The binder covered a mostly helical surface of its target, a GTP-binding protein, where small alanine side chains lay among negatively charged glutamates and an arginine stood on a neighboring loop. The binder was a nanobody of 112 residues, numbered here sequentially along its chain.

Target sequence: MPANLPPQYFEAEKTCRLAKRPEEKIAALEEMLAIMPKHKGTDHLRAELRGRIAKLTQLATKKSGVHRASMAIEKEGAAQ

Starting nanobody: EVQLVESGGGLVQAGGSLRLSCVASGINPSLYLAAWYRQPPGNERDWVATISSRNTFYADSVKGRFTVSRDNAKNTLYLQMNSLEPEDTATYYCWDMSRDIWGQGTLVTVSS

Folding the sequences together gives this model.
Amino acid sequence: MPANLPPQYFEAEKTCRLAKRPEEKIAALEEMLAIMPKHKGTDHLRAELRGRIAKLTQLATKKSGVHRASMAIEKEGAAQ
Amino acid sequence: EVQLVESGGGLVQAGGSLRLSCVASGINPSLYLAAWYRQPPGNERDWVATISSRNTFYADSVKGRFTVSRDNAKNTLYLQMNSLEPEDTATYYCWDMSRDIWGQGTLVTVSS
């Protein structure tokens, strides 16, 4: 964990944890990425954040598509 | 403490445009993680758009018509609303997601 992250990083992290919408969680994670320094010491954590964004993006796309025209009775919010 | 004030609402004809503003004031009033919600008359508050430092996100019902943006120098969040429809009639609220603070809303009425 990098030291000396500003308060905004931890505010975004809390927002991500509490948000109910995938889009809001993604926005918070992107803010955390924008704040986090880019160097070897953070490469793994930054990769983890990007992975969480990718999973949430896929979830948000599934919910949007399922609600529209083709109503299969599918699980909403199914895990990847 | 941060306070949010929305403005720019009013009466507009269907097909028209409006630009809403949300001005943050107080101590460290940046809106780096923020959203717009709307509450149609007699209904629950619905998500419209969210903005981070890197990206913007939109509800399907407004995608392509509405644009959220931010002016950090003025601590102001904007919602540009184009091709307005009567279904867009609502009170629009600004939300500072990081501080969990809401504005008091600005009424938008779209007439046919």

All structures and binding changes described here were predicted by computation, and none was confirmed by measurement.

At the start, binder L33 in CDR1 lay against target A12, T15, A27 and A28. CDR2 formed hydrogen bonds with target E30 and E31, while CDR3 met target T15 and E24. From the framework, binder Y37 hydrogen-bonded to target E24, and binder W47 rested against target R21 and E23. Each trial mutated the baseline, meaning the best nanobody so far.

## Trial 1: S52->H/W95->Y

The binder with S52->H/W95->Y was a weaker predicted hit than the baseline. Binder S52 in CDR2 had sat against target A27, and binder W95 in CDR3 had grazed target E24. The variant could not be placed reliably, so its contacts were unknown. Histidine may have crowded the serine's site, but either mutation could have been responsible.

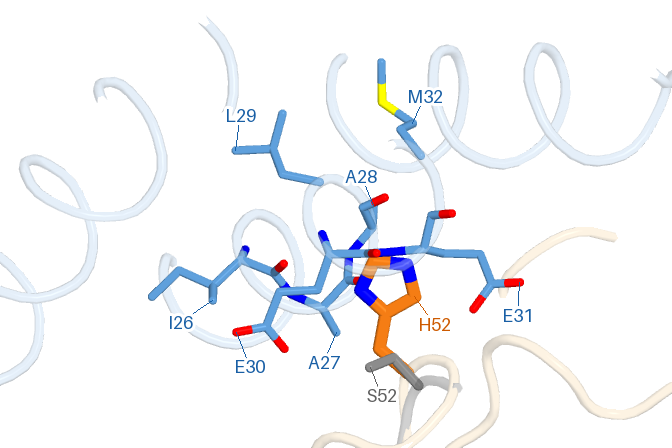
S52->H laid onto the baseline pose near target A27, E30 and E31, with the old side chain gray, the new one orange and target residues blue. Each close-up shows one of several predicted models, with close polar atoms joined by dashes; some don't hold up in repeat predictions, and the text doesn't count them.

## Trial 2: W95->F

Against the target, the W95->F variant was predicted to perform worse than the baseline. Phenylalanine kept an aromatic ring near target E24, but no dependable pose emerged. Tryptophan's faint contact did little to explain this; its larger ring may have supported the nanobody's own binding surface.

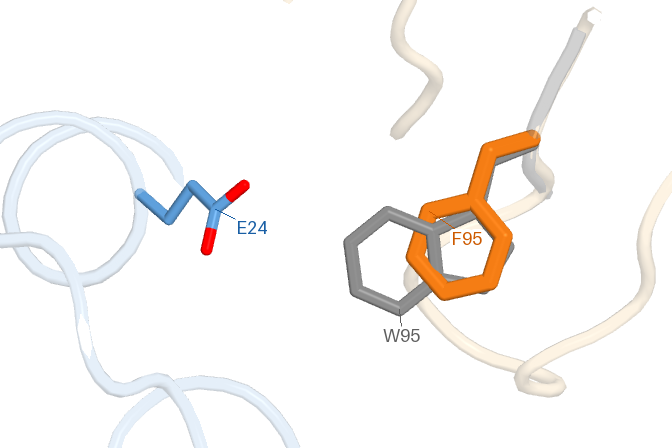
W95->F laid onto the baseline pose beside target E24.

## Trial 3: T50->I

With T50->I, the binder was predicted to bind far more strongly than the baseline. Threonine at this CDR2 position had only brushed target E24 and A27, whereas isoleucine settled against target E23 and E24. The pose shifted, and framework D46 of the binder gained a salt bridge with target R21.

Glutamate has a nonpolar stem beneath its charged tip, and isoleucine probably covered those stems better than threonine did. T50->I entered the baseline.

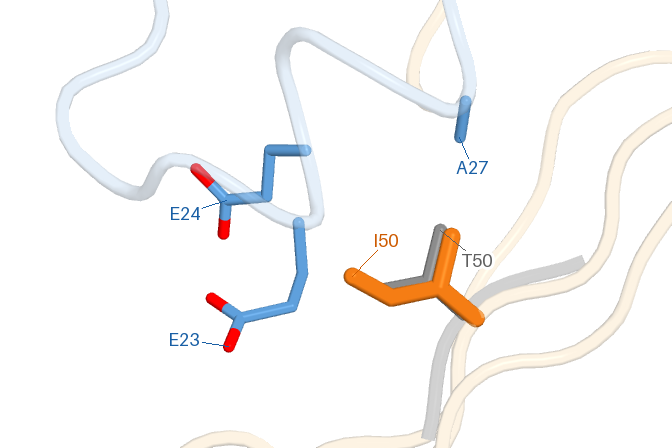
T50->I with target E23, E24 and A27.

## Trial 4: L33->E/S53->K

The predicted outcome of L33->E/S53->K was a large loss of binding. Binder L33 had covered target T15, A27 and A28, while binder S53 had hydrogen-bonded to target E31 through both backbone and side chain. The variant had no trustworthy pose. Glutamate plausibly suited the largely nonpolar patch poorly, and lysine could not copy serine's short bond, but their effects were not separated.

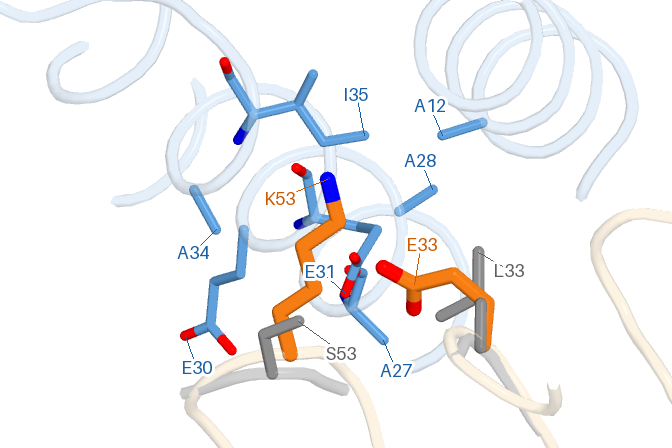
L33->E/S53->K laid onto the baseline pose near target A12, A27, A28 and E31.

## Trial 5: S52->Y/S98->R

Placed in the baseline, S52->Y/S98->R shifted predicted binding very unfavorably. Binder S52 had touched target A27 and hydrogen-bonded to target E30, while binder S98 in CDR3 had skimmed target E11 and T15. Both replacements were much larger, and crowding might explain why no convincing complex formed, even with a positive arginine introduced near a glutamate.

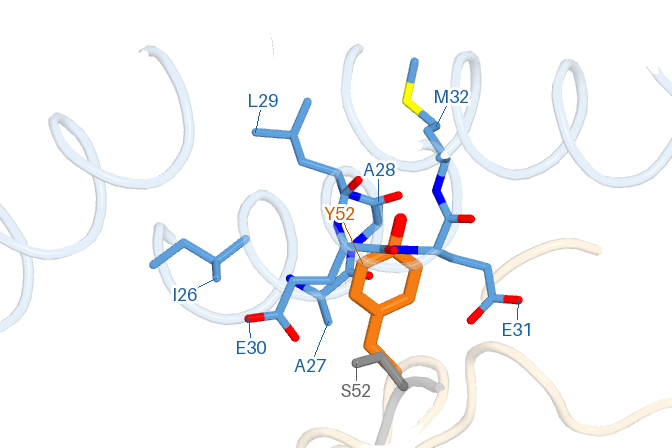
S52->Y laid onto the baseline pose near target A27, E30 and E31.

## Trial 6: Y32->W/F57->H

The binder with Y32->W/F57->H was a stronger predicted hit than the baseline. In CDR1, binder Y32 had contacted target Q8 and E31 and hydrogen-bonded to target E11; tryptophan kept only the Q8 contact. In CDR2, binder F57 had rested on target E23, I26 and A27, and histidine exchanged that packing for a hydrogen bond to target E30.

A polar ring may have suited this acidic edge, although neither mutation was tested alone. Both were carried forward.

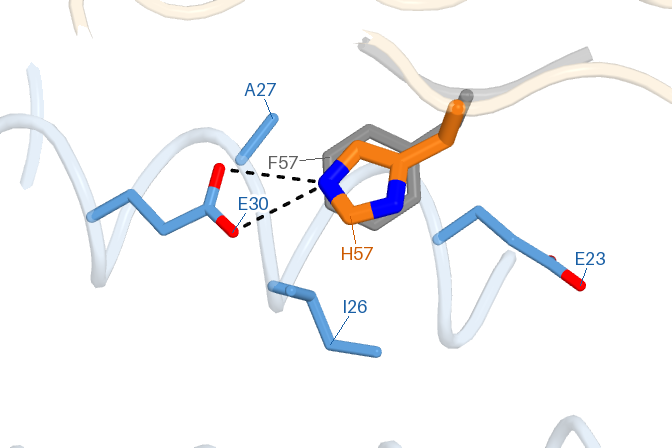
F57->H with target E23, I26, A27 and E30.

## Trial 7: L33->R

The L33->R variant was predicted to perform far worse than the baseline. Leucine had fitted against target T15, A27 and A28, and with arginine the binder found no reliable position. Although glutamates surrounded the patch, its center offered little to a long, charged side chain. Together with the earlier glutamate variant, this suggested that charge of either sign was unwelcome here.

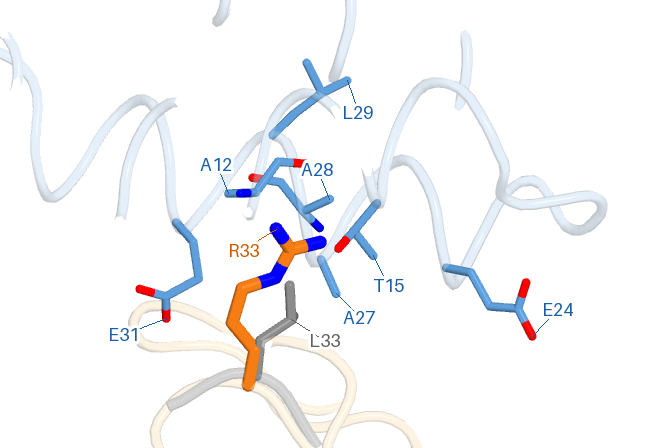
L33->R laid onto the baseline pose near target A12, T15, A27 and A28.

## Trial 8: I50->L

With I50->L, the binder was expected to bind more weakly than the baseline. Leucine kept isoleucine's contacts with target E23 and E24 and also reached target A27, while binder W32 gained contact with target E31. These additions did not explain the decline. Because the two side chains are isomers, the difference probably lay in shape.

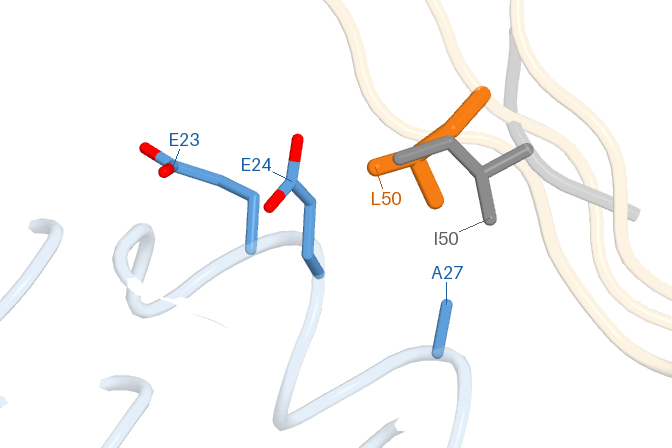
I50->L with target E23, E24 and A27.

## Trial 9: S52->D/W95->E

The computed outcome of S52->D/W95->E was a large loss of binding. Aspartate replaced the binder serine that touched target A27 and bonded to target E30, and glutamate replaced the tryptophan now resting against target E24. No credible pose was obtained. Each mutation put a negative charge near a target glutamate, making repulsion a likely contributor.

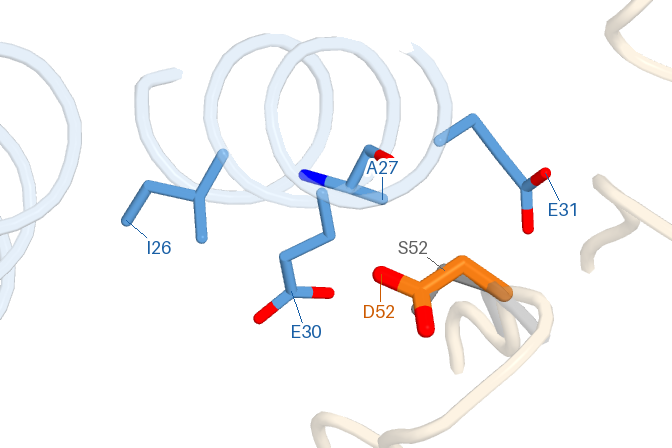
S52->D laid onto the baseline pose near target I26, A27, E30 and E31.

## Trial 10: H57->Q/W95->N

Introducing H57->Q/W95->N moved predicted binding unfavorably. Glutamine gave up histidine's bond to target E30, instead touching target E23 and hydrogen-bonding to its backbone. Asparagine made no lasting target contact where tryptophan had met target E24. The pose shifted, and binder N55 also lost its hydrogen bond to target E30. The weakened hold on either E30 or E24 could have accounted for the result.

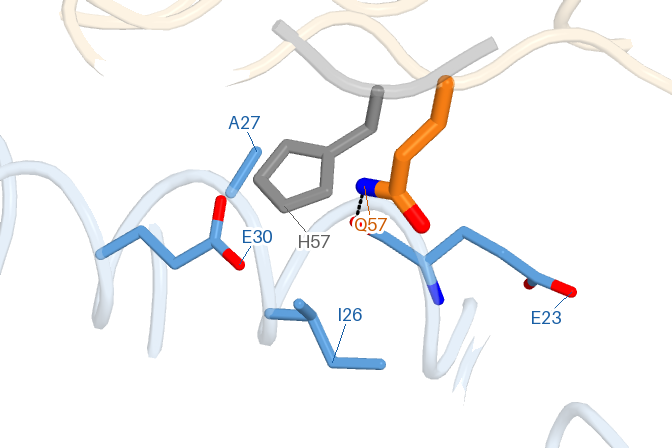
H57->Q with target E23, I26, A27 and E30.

## Trial 11: I50->F/S53->T

The binder with I50->F/S53->T was a much weaker predicted hit than the baseline, and its placement was uncertain. Phenylalanine brought a rigid ring to where isoleucine had met target E23 and E24. Threonine kept the hydroxyl with which serine had bonded to target E31, but added a methyl group. Either increase in bulk might have disturbed CDR2.

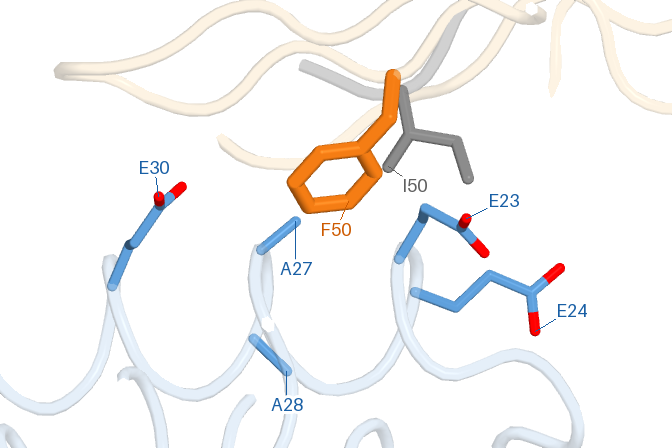
I50->F laid onto the baseline pose near target E23, E24 and A27.

## Trial 12: L33->F/S53->L

The L33->F/S53->L variant was predicted to perform far worse than the baseline. Binder F33 kept leucine's contacts and added target A12. Binder L53 reached target Q8 and retained the backbone bond to target E31, but lacked serine's side-chain bond.

Elsewhere, binder R45 gained a backbone hydrogen bond to target R21 as binder W47 lost contact with it. Binder I50 traded target E23 for A27, and binder S52 left target A27 and gained a bond to E31. The missing hydroxyl or this rearrangement may have outweighed the added packing.

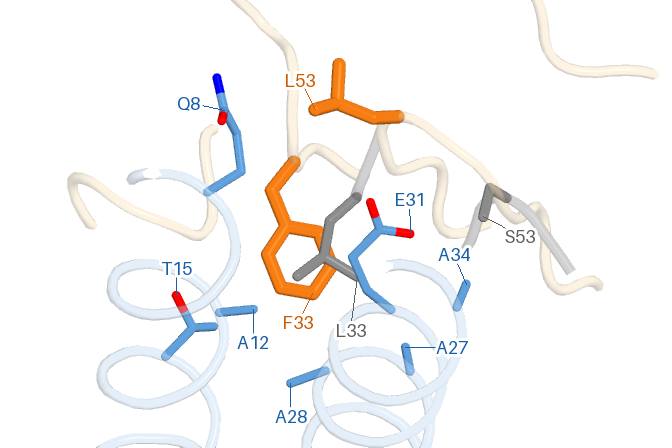
L33->F/S53->L with target Q8, A12, T15, A27, A28 and E31.

## Trial 13: H57->Y

With H57->Y, the binder was predicted to bind more weakly than the baseline. Tyrosine preserved the hydrogen bond to target E30 and added packing against target A27, E30 and I73. The pose shifted, bringing binder W32 against target E11, A12 and E31, while binder S52 lost both its contact with target A27 and its bond to E30. The larger ring seemed to gain its contacts at the serine's expense.

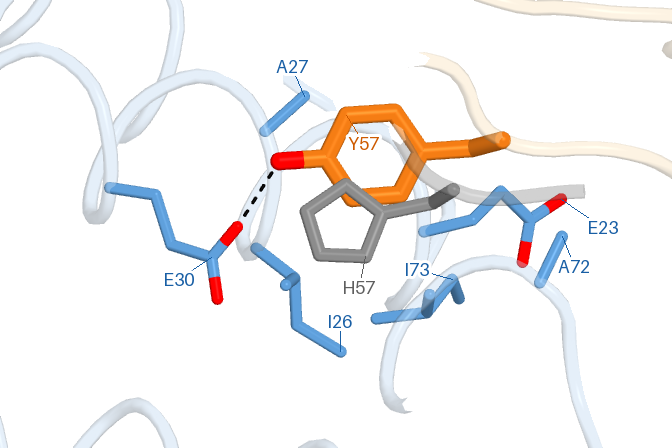
H57->Y with target A27, E30 and I73.

## Trial 14: N55->S/S98->A

The modelled outcome of N55->S/S98->A was a loss of binding. Serine at binder position 55 in CDR2 still hydrogen-bonded to target E30, and alanine at 98 grazed target E11 and T15 as serine had. Binder W32 even gained contacts with target A12 and E31. The contacts left this decline unexplained, though the shorter serine may have held target E30 less well than asparagine.

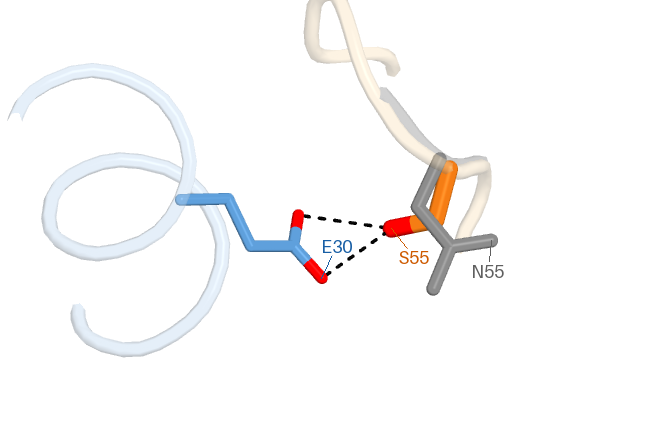
N55->S beside target E30.

## Trial 15: I50->F

On its own, I50->F shifted predicted binding very unfavorably. No reliable complex emerged once phenylalanine replaced the isoleucine lying against target E23 and E24. This mutation was therefore enough to produce a loss like that of trial 11, leaving the effect of S53->T unknown. The site apparently needed a particular nonpolar shape and had no room for the ring.

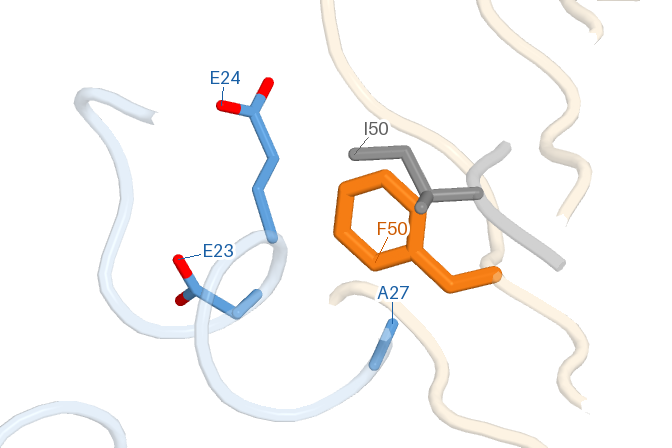
I50->F with target E23, E24 and A27.

## Trial 16: W32->Q/S98->A

The binder with W32->Q/S98->A was a stronger predicted hit than the baseline. Tryptophan had leaned on target Q8, whereas glutamine only brushed target E31. Alanine at binder position 98 kept the faint contacts with target E11 and T15.

No new bond explained the gain, though a flexible, polar residue may have suited the rim better than tryptophan. S98->A had also appeared in a weaker variant, and neither mutation was isolated. Both joined the baseline.

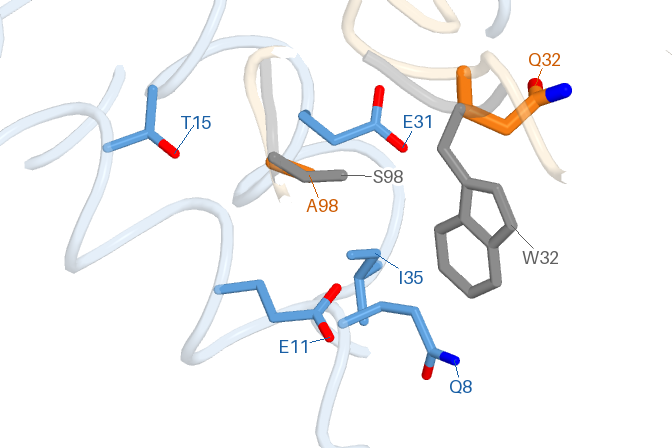
W32->Q/S98->A with target Q8, E11, T15 and E31.

## Trial 17: I50->V/S52->M

The I50->V/S52->M variant was predicted to perform far worse than the baseline and gave no dependable pose. Valine shortened the side chain that had covered target E23 and E24. Methionine added bulk beside target A27 and removed the hydroxyl that had bonded to target E30. Either change could have spoiled the fit.

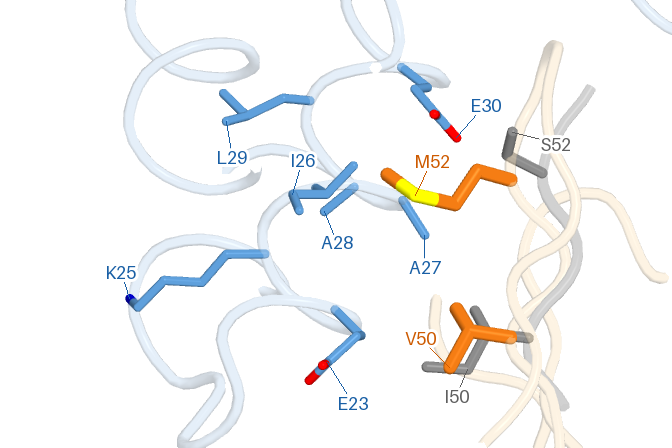
I50->V/S52->M laid onto the baseline pose near target E23, I26, A27 and E30.

## The final design

The best design came from trial 16 and differed from the start by Y32->Q/T50->I/F57->H/S98->A. It was predicted to bind far better than the starting nanobody, with a confidently modelled interface.

Final nanobody: EVQLVESGGGLVQAGGSLRLSCVASGINPSLQLAAWYRQPPGNERDWVAIISSRNTHYADSVKGRFTVSRDNAKNTLYLQMNSLEPEDTATYYCWDMARDIWGQGTLVTVSS

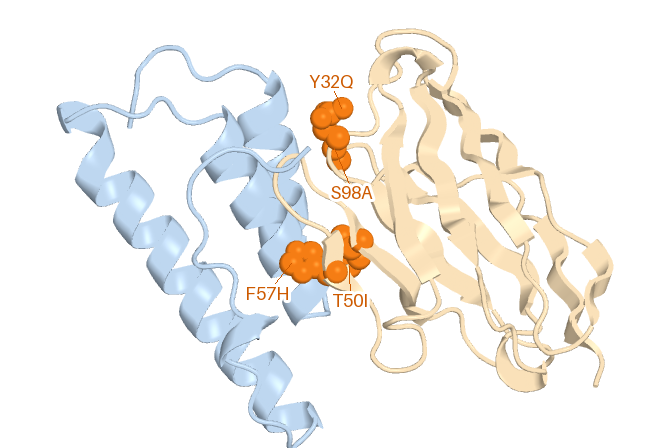
The whole final complex, with the target pale blue, the binder pale orange and side chains that differ from the start as orange spheres.

## What this target wanted

The predictions favored closely fitting nonpolar side chains at the center: binder L33 over target A12, T15, A27 and A28, and binder I50 against target E23 and E24. T50->I gave the only large gain, and even leucine was an inferior substitute there. Binder W95 and M97 also covered target E24, and every variant that replaced W95 fared worse.

Along the acidic edge, the predictions favored compact hydrogen-bond donors: binder S52, N55 and H57 for target E30, and binder S53 for target E31. The framework completed the interface, with binder Y37 bonding to target E24, binder D46 pairing with target R21, and binder W47 lying against target R21 and E23. At binder positions 32 and 98, glutamine and alanine sufficed despite scant contact.

The predictions argued against charge at binder position 33, phenylalanine at 50 and tyrosine at 57. They also disfavored bulk or negative charge at 52 and larger residues at 53, although that evidence came only from paired mutations. Additional contacts repeatedly accompanied weaker predicted binding, so fit and chemistry were better guides than the extent of contact.